User: I have a nanobody and its intended target, a DUF6894 domain-containing protein from Brevundimonas. How does the starting design sit on it?
Target sequence: MTRFHFHAADGTPFRDRHGEELPDLDAARTVALDILTEMLPSRAVEFWDQKSFSVSVKDETGRLVAVLMTMAVVDPEPLADVPPES
Starting nanobody sequence: QVQLVETGGGLVQAGGSLRLSCVASGGVSGIRRMGWFRQAPGKERDFVAGIVFSNNYTYYQDSVKGRFTISRDNAKNTVYLQMNSLKPEDTAVYYCKAIYRDEEYPFYREYVWGRGTLVTVSS

Structure prediction before any mutation:
């Protein structure tokens, strides 16, 4: 039984001051995924601006247990710059 | 503004069963996870079981695995704890807890406790 803190970031940090008591790492990983899938769609503008969003999991000692990173890699030559083919 | 009400506690003989219910009201659409905790006399409040609302993933303290089952009725905003093969060591006040999203600050997570329901398991 350990308290885990779930911090999110996309250029703006969202600190989890209270944390959640969970029985093991499998539960912590499931909670981290739930947080990611809830927050990321509502941060769509910030995500495409930063092209990344993360959820960091720390235990009560401050040890980093896991990081979930979502990243976008875009084509450096957008379609608007591609000449039409005839 | 989530409120939780536990019911189903009582006195039961060892080896018996009870089902606890926790009914959520208020801003229930923001609830992300719910769980059960218990506090035996002279002890700290201990985790028992939890459920993640998005996918119904369940997780349990080792001492209750195989005996207790957490479940959810989405239509009634209710979470249950089915307790089988009860032991005197399970005697405690059982509390329901919810973790929910604040409507004004949606990235801020809040939690709330119910008032508890007493379970007494006699030998």
């Amino acid at each position: 039984m350990t308290r885990f803190h779930f911090h999110a970031a996309d250029g703006t940090p969202f600190r989890d001051r209270h944390g959640e008591e969970l029985p093991d790492l499998d539960a912590a990983r499931t909670v981290a995924l739930d947080i990611l899938t809830e927050m990321l769609p509502s941060r769509a503008v910030e995500f495409w601006d930063q092209k990344s969003f993360s959820v960091s999991v720390k235990d009560e000692t401050g040890r980093l247990v896991a990081v979930l990173m979502t990243m976008a890699v875009v084509d450096p030559e957008p379609l608007a710059d591609v000449p039409p083919e005839s | 503004q989530v409120q939780l009400v536990e019911t189903g506690g009582g006195l039961v003989q060892a080896g018996g069963s009870l089902r606890l219910s926790c009914v959520a009201s208020g801003g229930v659409s923001g609830i992300r996870r719910m769980g059960w905790f218990r506090q035996a006399p002279g002890k700290e409040r201990d985790f028992v079981a939890g459920i993640v609302f998005s996918n119904n993933y369940t997780y349990y303290q080792d001492s209750v695995k195989g005996r207790f089952t957490i479940s959810r009725d989405n239509a009634k905003n209710t979470v249950y704890l089915q307790m089988n093969s009860l032991k005197p060591e399970d005697t405690a006040v059982y509390y329901c807890k919810a973790i929910y999203r604040d409507e004004e600050y949606p990235f801020y997570r809040e939690y709330v406790w119910g008032r508890g329901t007493l379970v007494t398991v006699s030998s």

Reply: One caution first: the structures are models, and the effects come from computed interface scores, not from experiment. Residues are numbered straight along each chain, not by an antibody scheme.

As modelled, the nanobody lies along a target helix carrying Asp34 and Glu38, and reaches nearby strands and loops. In its first binding loop, CDR1, Arg32 forms salt bridges with target Asp34 and Glu38, and Arg33 with Glu20 and Asp34. In CDR2, Ser54 hydrogen-bonds to Asp34, Tyr57 rests on Thr30, and Tyr59 covers Leu22, Pro23 and Ala27. In the long CDR3, Arg101 pairs with Glu38, Phe107 lies against Phe14, Met39 and Arg43, Arg109 reaches Asp16 and Phe6, and Tyr111 sits on His18. Framework residue Phe47 covers Met1 and Pro23.

User: Take R109S in CDR3. Is the binder predicted to do better or worse after this mutation?

Reply: The binder's Arg109 has a salt bridge with target Asp16 and a hydrogen bond to the backbone of Phe6. Worse, by the prediction, so the starting design remains the incumbent. Ser109 is not placed reliably in the model. Serine is short and uncharged, so it probably can't replace the arginine's pairing with an acid.

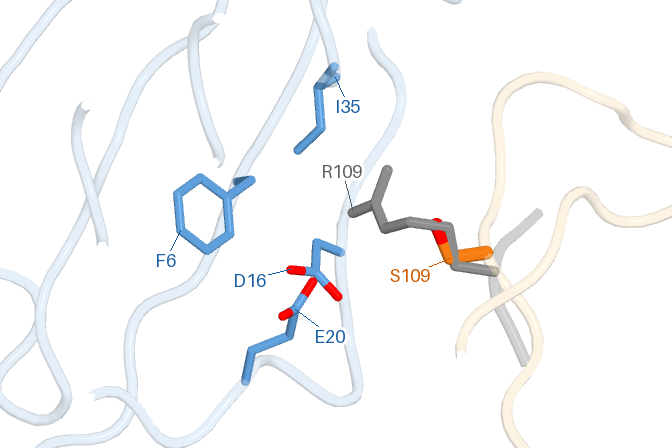
Close-up of R109S, with the old side chain in gray, the new one in orange and target residues Phe6, Asp16, Glu20 and Ile35 in blue. Only one of the repeated predictions is pictured each time, with dashes for its possible hydrogen bonds; the text counts only contacts that most of the models share.

User: Next, R101V, also in CDR3. If you can, please tell me: is the binder predicted to become less sticky toward the target?

Reply: Arg101 starts with a salt bridge to target Glu38. No, the predicted stickiness is about equal, and the incumbent stays. Val101 still rests against Glu38, but without a charge to pair. Nearby, Phe107 loses Met39, while Tyr108 gains Phe14 and Arg109 gains Ile35. Those new contacts may offset the lost salt bridge.

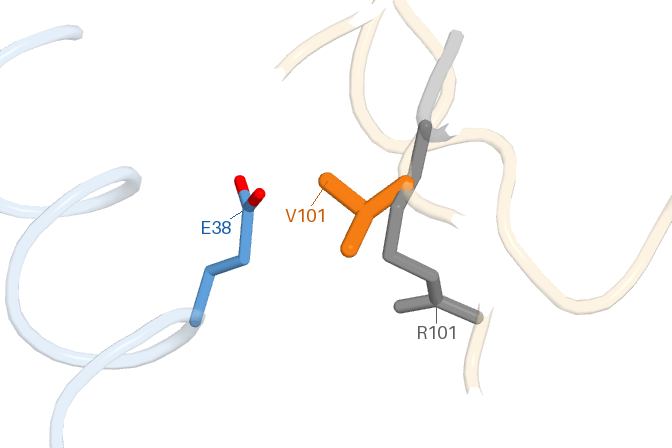
Close-up of R101V beside target residue Glu38.

User: In CDR2, Ser54 hydrogen-bonds to target Asp34. Would swapping the incumbent for the S54N candidate be expected to improve our hit?

Reply: No, it's predicted to be a lateral change, and the incumbent holds. Asn54 makes only slight contact with Asp34 and Thr37, and the hydrogen bond is gone. Arg32 and Arg33 already pair with Asp34, which may be why losing a neutral partner costs little.

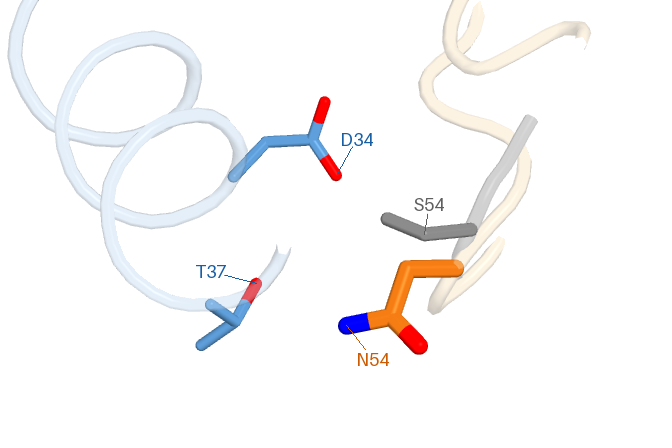
Close-up of S54N, with target residues Asp34 and Thr37.

User: Back to position 109, this time with R109M. Is it expected to increase the affinity of the binder for the target?

Reply: The incumbent still has Arg109 here, with its links to target Asp16 and Phe6. No; no real change in affinity is expected, and the incumbent stays. Met109 only grazes His18 and Glu38, and Arg32 loses its salt bridge with Glu38. The contacts don't explain why this candidate holds level.

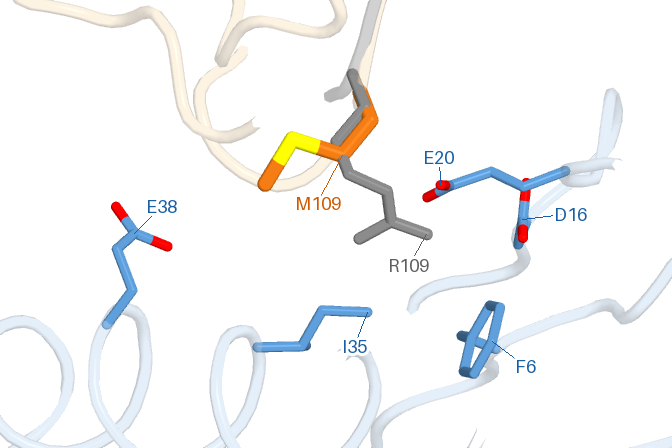
Close-up of R109M, with target residues Phe6, Asp16, Glu20, Ile35 and Glu38.

User: What about P106G + E110D, two CDR3 positions? Is the predicted binding better or worse?

Reply: Neither Pro106 nor Glu110 has a steady contact with the target. The prediction is neither better nor worse; binding should be similar, and the incumbent stays. Gly106 and Asp110 make no steady contact either, which fits the small effect, though the pair can't show what each mutation does alone.

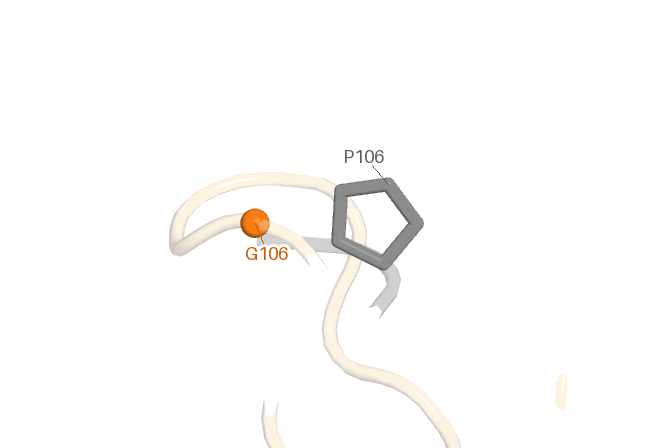
Close-up of P106G, where no target residue is close enough to be drawn.

User: Now F107Y + E110D. Phe107 lies against target Phe14, Met39 and Arg43, while Glu110 touches nothing steadily. Is this candidate predicted to make the binder less sticky?

Reply: No, it is predicted to become stickier, and this candidate becomes the new incumbent. Tyr107 keeps Phe14 and Met39 but not Arg43, and Asp110 still has no steady contact. One blemish appears elsewhere: binder Asp46 comes close to target Glu21, like charge near like charge. The listed contacts don't account for the gain, and the two mutations weren't separated.

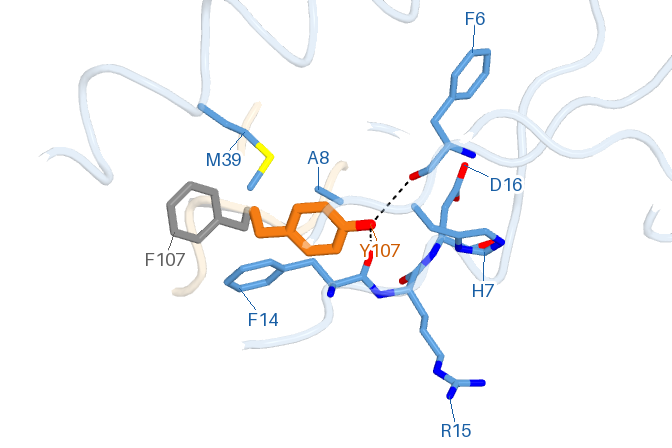
Close-up of F107Y, with target residues Phe6, His7, Ala8, Phe14, Arg15, Asp16 and Met39.

User: On that new incumbent, would swapping in P106G + R109S be expected to improve our hit against the target?

Reply: In the incumbent's model, Arg109 now lies against target Ile35, and Pro106 remains out of contact. No, the prediction is a setback, and the incumbent stays. Ser109 only brushes Asp16, Gly106 touches nothing steadily, and Tyr107 loses Phe14, although the awkward Asp46–Glu21 approach disappears. Serine is probably too small to cover Ile35, but the mutations came together, so the blame can't be assigned.

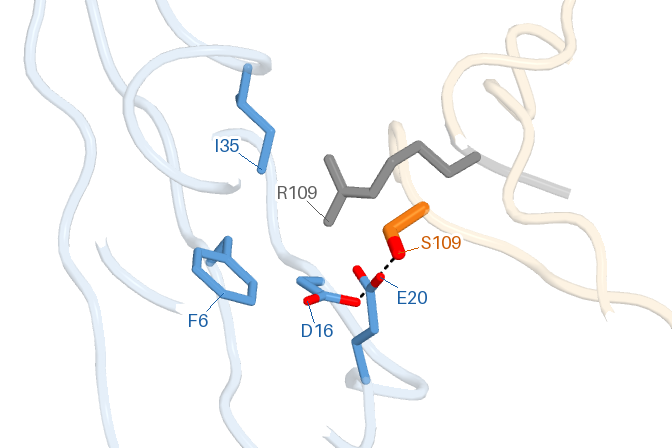
Close-up of R109S, with target residues Phe6, Asp16, Glu20 and Ile35.

User: Consider Y57R + R109H, one mutation in CDR2 and one in CDR3. Is an increase in affinity expected?

Reply: Tyr57 covers target Ala27 and Thr30, and Arg109 lies against Ile35. No; a decrease in affinity is expected, and the incumbent stays. Neither Arg57 nor His109 settles into a dependable position. Exchanging tyrosine for a charged side chain beside alanine and threonine may hurt, but the pair doesn't show which mutation matters.

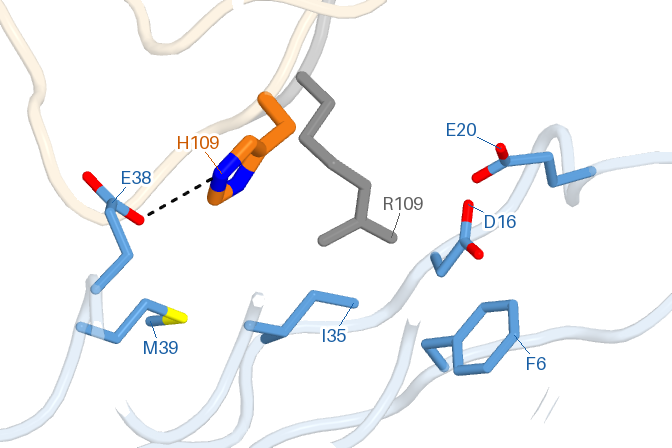
Close-up of R109H, with target residues Phe6, Asp16, Glu20, Ile35, Glu38 and Met39.

User: And Y105N + Y108I, both in CDR3: is the predicted binding better or worse?

Reply: In this incumbent, neither tyrosine has a steady contact with the target. Neither, by the prediction; binding should be similar, so the incumbent stays. Asn105 and Ile108 also lack steady contacts. With nothing gripped before or after, a small effect is plausible.

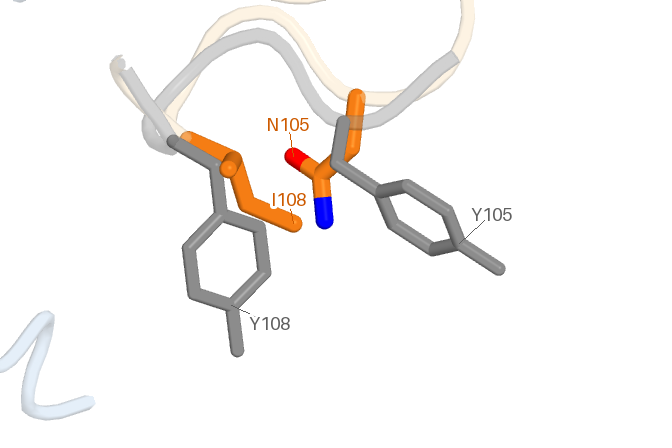
Close-up of Y108I and Y105N, where no target residue is close enough to be drawn.

User: Position 109 again, with R109Y. Arg109 rests on target Ile35 in the incumbent. Is the binder predicted to become less sticky with this mutation?

Reply: No, it is predicted to become much stickier, and this candidate takes over as the incumbent. Tyr109 lies against Ile35, Glu38 and Met39 and hydrogen-bonds to Glu38. Arg101 gains Met39 and a hydrogen bond to Ser42, Val52 gains Thr30, and Asp46 no longer crowds Glu21. Tyrosine probably suits this spot because its ring can cover greasy residues while its hydroxyl offers polar contact.

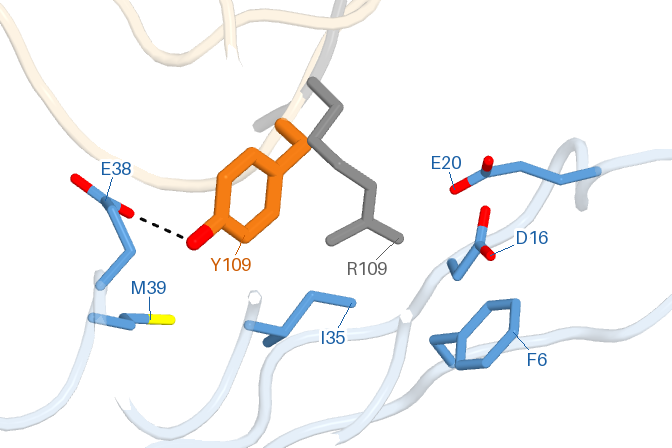
Close-up of R109Y, with target residues Phe6, Asp16, Glu20, Ile35, Glu38 and Met39.

User: Y108I was tried earlier alongside Y105N. Would Y108I alone, on this incumbent, be expected to improve our hit?

Reply: The setting has changed: Tyr108 now hydrogen-bonds to the backbone of target Phe6 and lies against Ala8, Phe14, Arg15, Asp16 and Met39. No, the prediction is a large setback, and the incumbent stays. Ile108 keeps much of the packing, adds Ile35 and forms a backbone-to-backbone hydrogen bond with Arg15. But the Phe6 hydrogen bond goes, as do Tyr107's bond to the Pro13 backbone and Arg101's to Ser42. Isoleucine has neither ring nor hydroxyl, a likely reason it falls short.

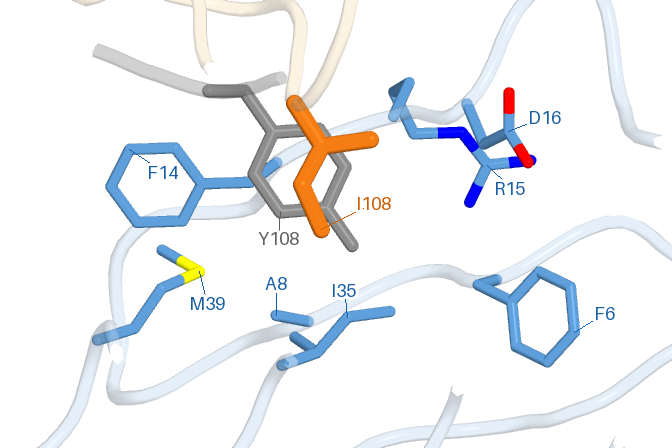
Close-up of Y108I, with target residues Phe6, Ala8, Phe14, Arg15, Asp16, Ile35 and Met39.

User: How about N55D + Y108H? Is that expected to increase the binder's affinity?

Reply: Asn55, in CDR2, only grazes target Thr30, while Tyr108 holds the Phe6 backbone and its surrounding pocket. No; a large decrease in affinity is expected, and the incumbent stays. Neither Asp55 nor His108 is placed with confidence. Histidine's smaller ring may fill tyrosine's place poorly, but Asp55 could also contribute.

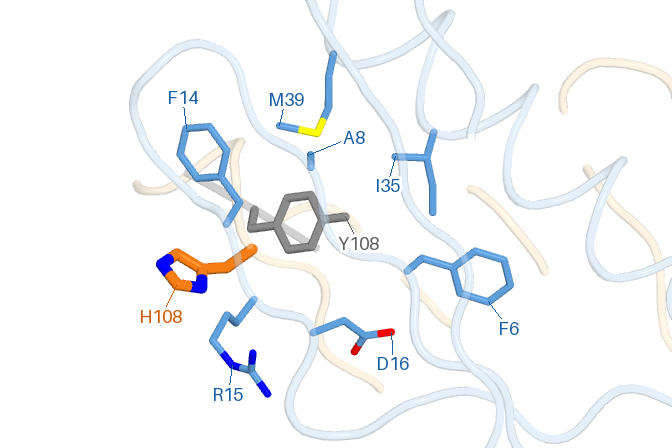
Close-up of Y108H, with target residues Phe6, Ala8, Phe14, Arg15, Asp16, Ile35 and Met39.

User: Now R33K + Y107F, in CDR1 and CDR3. Is the predicted binding better or worse?

Reply: Arg33 has salt bridges with target Glu20 and Asp34 and lies on Val31. Tyr107 hydrogen-bonds to the Pro13 backbone and rests on Phe14. Much worse, by the prediction, and the incumbent stays. Neither replacement is modelled in a trustworthy position. Lysine keeps the positive charge, whereas phenylalanine loses tyrosine's hydroxyl; the loss can't be divided between them.

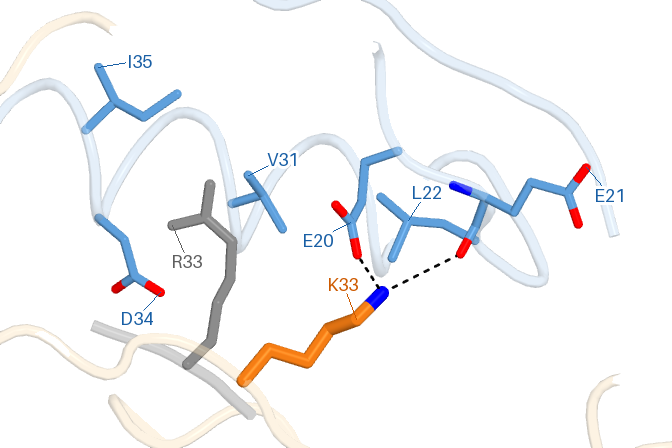
Close-up of R33K, with target residues Glu20, Glu21, Leu22, Val31, Asp34 and Ile35.

User: With R33A + Y108L, is the binder predicted to become less sticky toward the target?

Reply: Arg33 supplies the salt bridges to Glu20 and Asp34, and Tyr108 the hydrogen bond to Phe6's backbone. Yes, it is predicted to be much less sticky, and the incumbent stays. Neither Ala33 nor Leu108 has a reliable placement. Alanine can't pair with acids and leucine can't replace the hydroxyl, so both may hurt, in unknown shares.

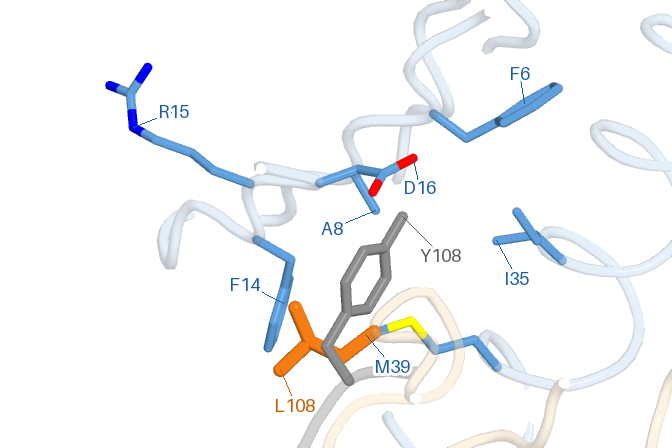
Close-up of Y108L laid onto the earlier design's pose, with target residues Phe6, Ala8, Phe14, Arg15, Asp16, Ile35 and Met39.

User: Would R101H + Y111S be expected to improve our hit? Arg101 now holds target Glu38, Met39 and Ser42, and Tyr111 rests on His18.

Reply: No, a large setback is predicted, and the incumbent stays. Neither His101 nor Ser111 finds a dependable position. Histidine is shorter than arginine and often uncharged, and serine lacks a ring to lay on His18. Either change could contribute.

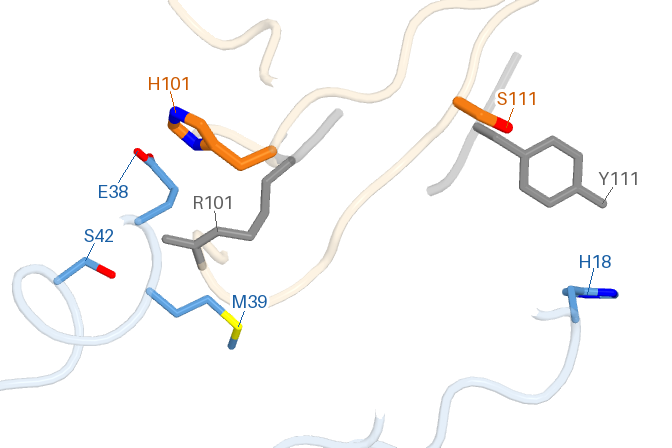
Close-up of R101H and Y111S, with target residues His18, Glu38, Met39 and Ser42.

User: Y108F removes only a hydroxyl from Tyr108, which bonds to the Phe6 backbone. Is an increase in affinity expected?

Reply: No; a decrease in affinity is expected, and the incumbent stays. Phe108 still lies against Ala8, Phe14, Arg15, Asp16 and Met39, but the Phe6 hydrogen bond is lost, along with Tyr107's bond to the Pro13 backbone. With the packing kept, the missing hydroxyl is the likeliest cause.

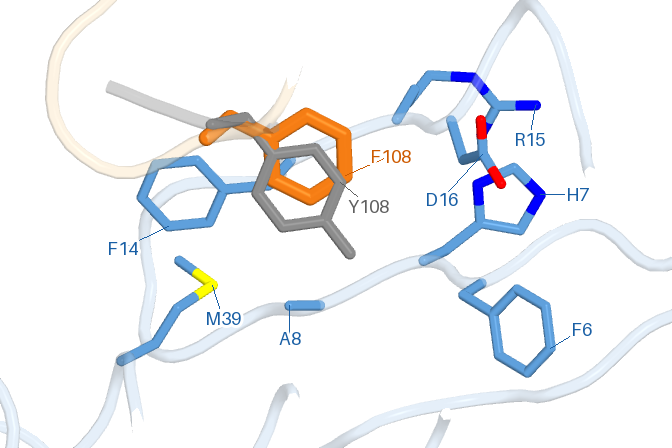
Close-up of Y108F, with target residues Phe6, His7, Ala8, Phe14, Arg15, Asp16 and Met39.

User: And R33F alone, at the arginine that pairs with target Glu20 and Asp34: is the predicted binding better or worse?

Reply: Much worse, by the prediction, so the incumbent stays. Phe33 has no trustworthy placement. Phenylalanine is bulky but uncharged, so it probably leaves the two acids without their partner.

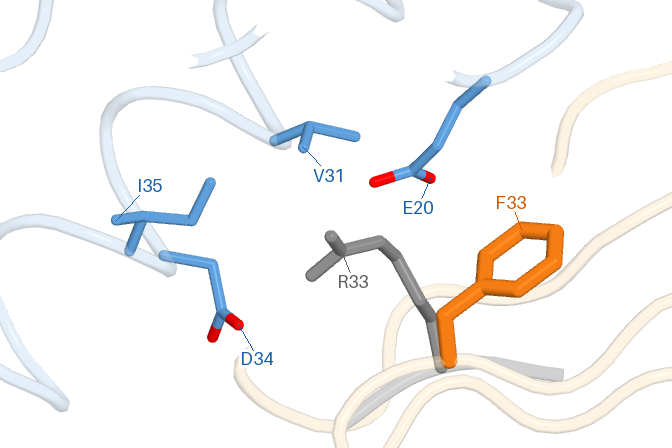
Close-up of R33F laid onto the earlier design's pose, with target residues Glu20, Val31, Asp34 and Ile35.

User: Which design is predicted to be the best overall, then?

Reply: The incumbent carrying F107Y + E110D + R109Y, which is predicted to be far better than the starting design.
Final nanobody sequence: QVQLVETGGGLVQAGGSLRLSCVASGGVSGIRRMGWFRQAPGKERDFVAGIVFSNNYTYYQDSVKGRFTISRDNAKNTVYLQMNSLKPEDTAVYYCKAIYRDEEYPYYYDYVWGRGTLVTVSS

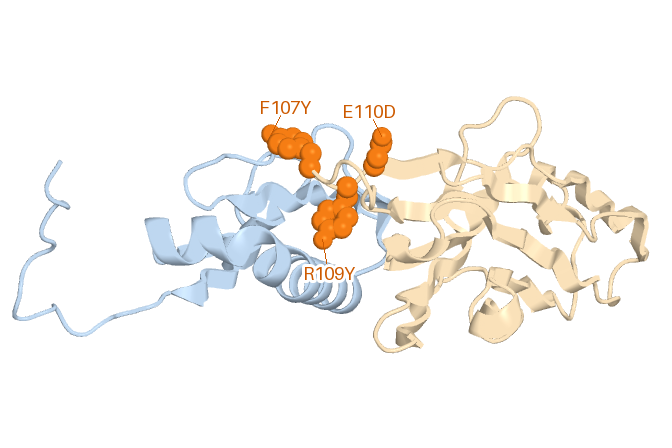
The whole final complex, with the target in pale blue, the binder in pale orange and the side chains that differ from the start as orange spheres.

User: What does this target want from a binder?

Reply: The predictions favor positive charge facing the acids, and tyrosines over the greasy patches beside them. At 33, keep arginine for Glu20 and Asp34: phenylalanine alone is predicted to cost a great deal, while alanine and lysine did badly only in pairs. Arg32 also reaches Asp34 and Glu38, but was never varied.

At 109, tyrosine is favored for covering Ile35 and Met39 while bonding to Glu38. Methionine merely matched the original arginine, and serine looks too small. At 108, keep tyrosine once it reaches Phe6's backbone: phenylalanine is predicted to lose ground and isoleucine far more. The earlier tolerance of isoleucine there came before that contact formed, so a position's value depends on the current pose.

Some advice stays tentative. Tyrosine at 107 looks suitable, but arrived with E110D. Arg101 was replaceable by valine early on; its later change to histidine came with the loss of Tyr111, so both are best kept. Tyr57 was changed only in a pair, and position 54 tolerates asparagine. Positions 105, 106 and 110 lack steady contacts and seem poor places to seek large gains.

Avoid small residues at 109, avoid removing the ring or hydroxyl at 108, and avoid uncharged side chains at 33. By simple charge reasoning, also be wary of adding acids opposite Glu20, Glu21, Asp34 or Glu38.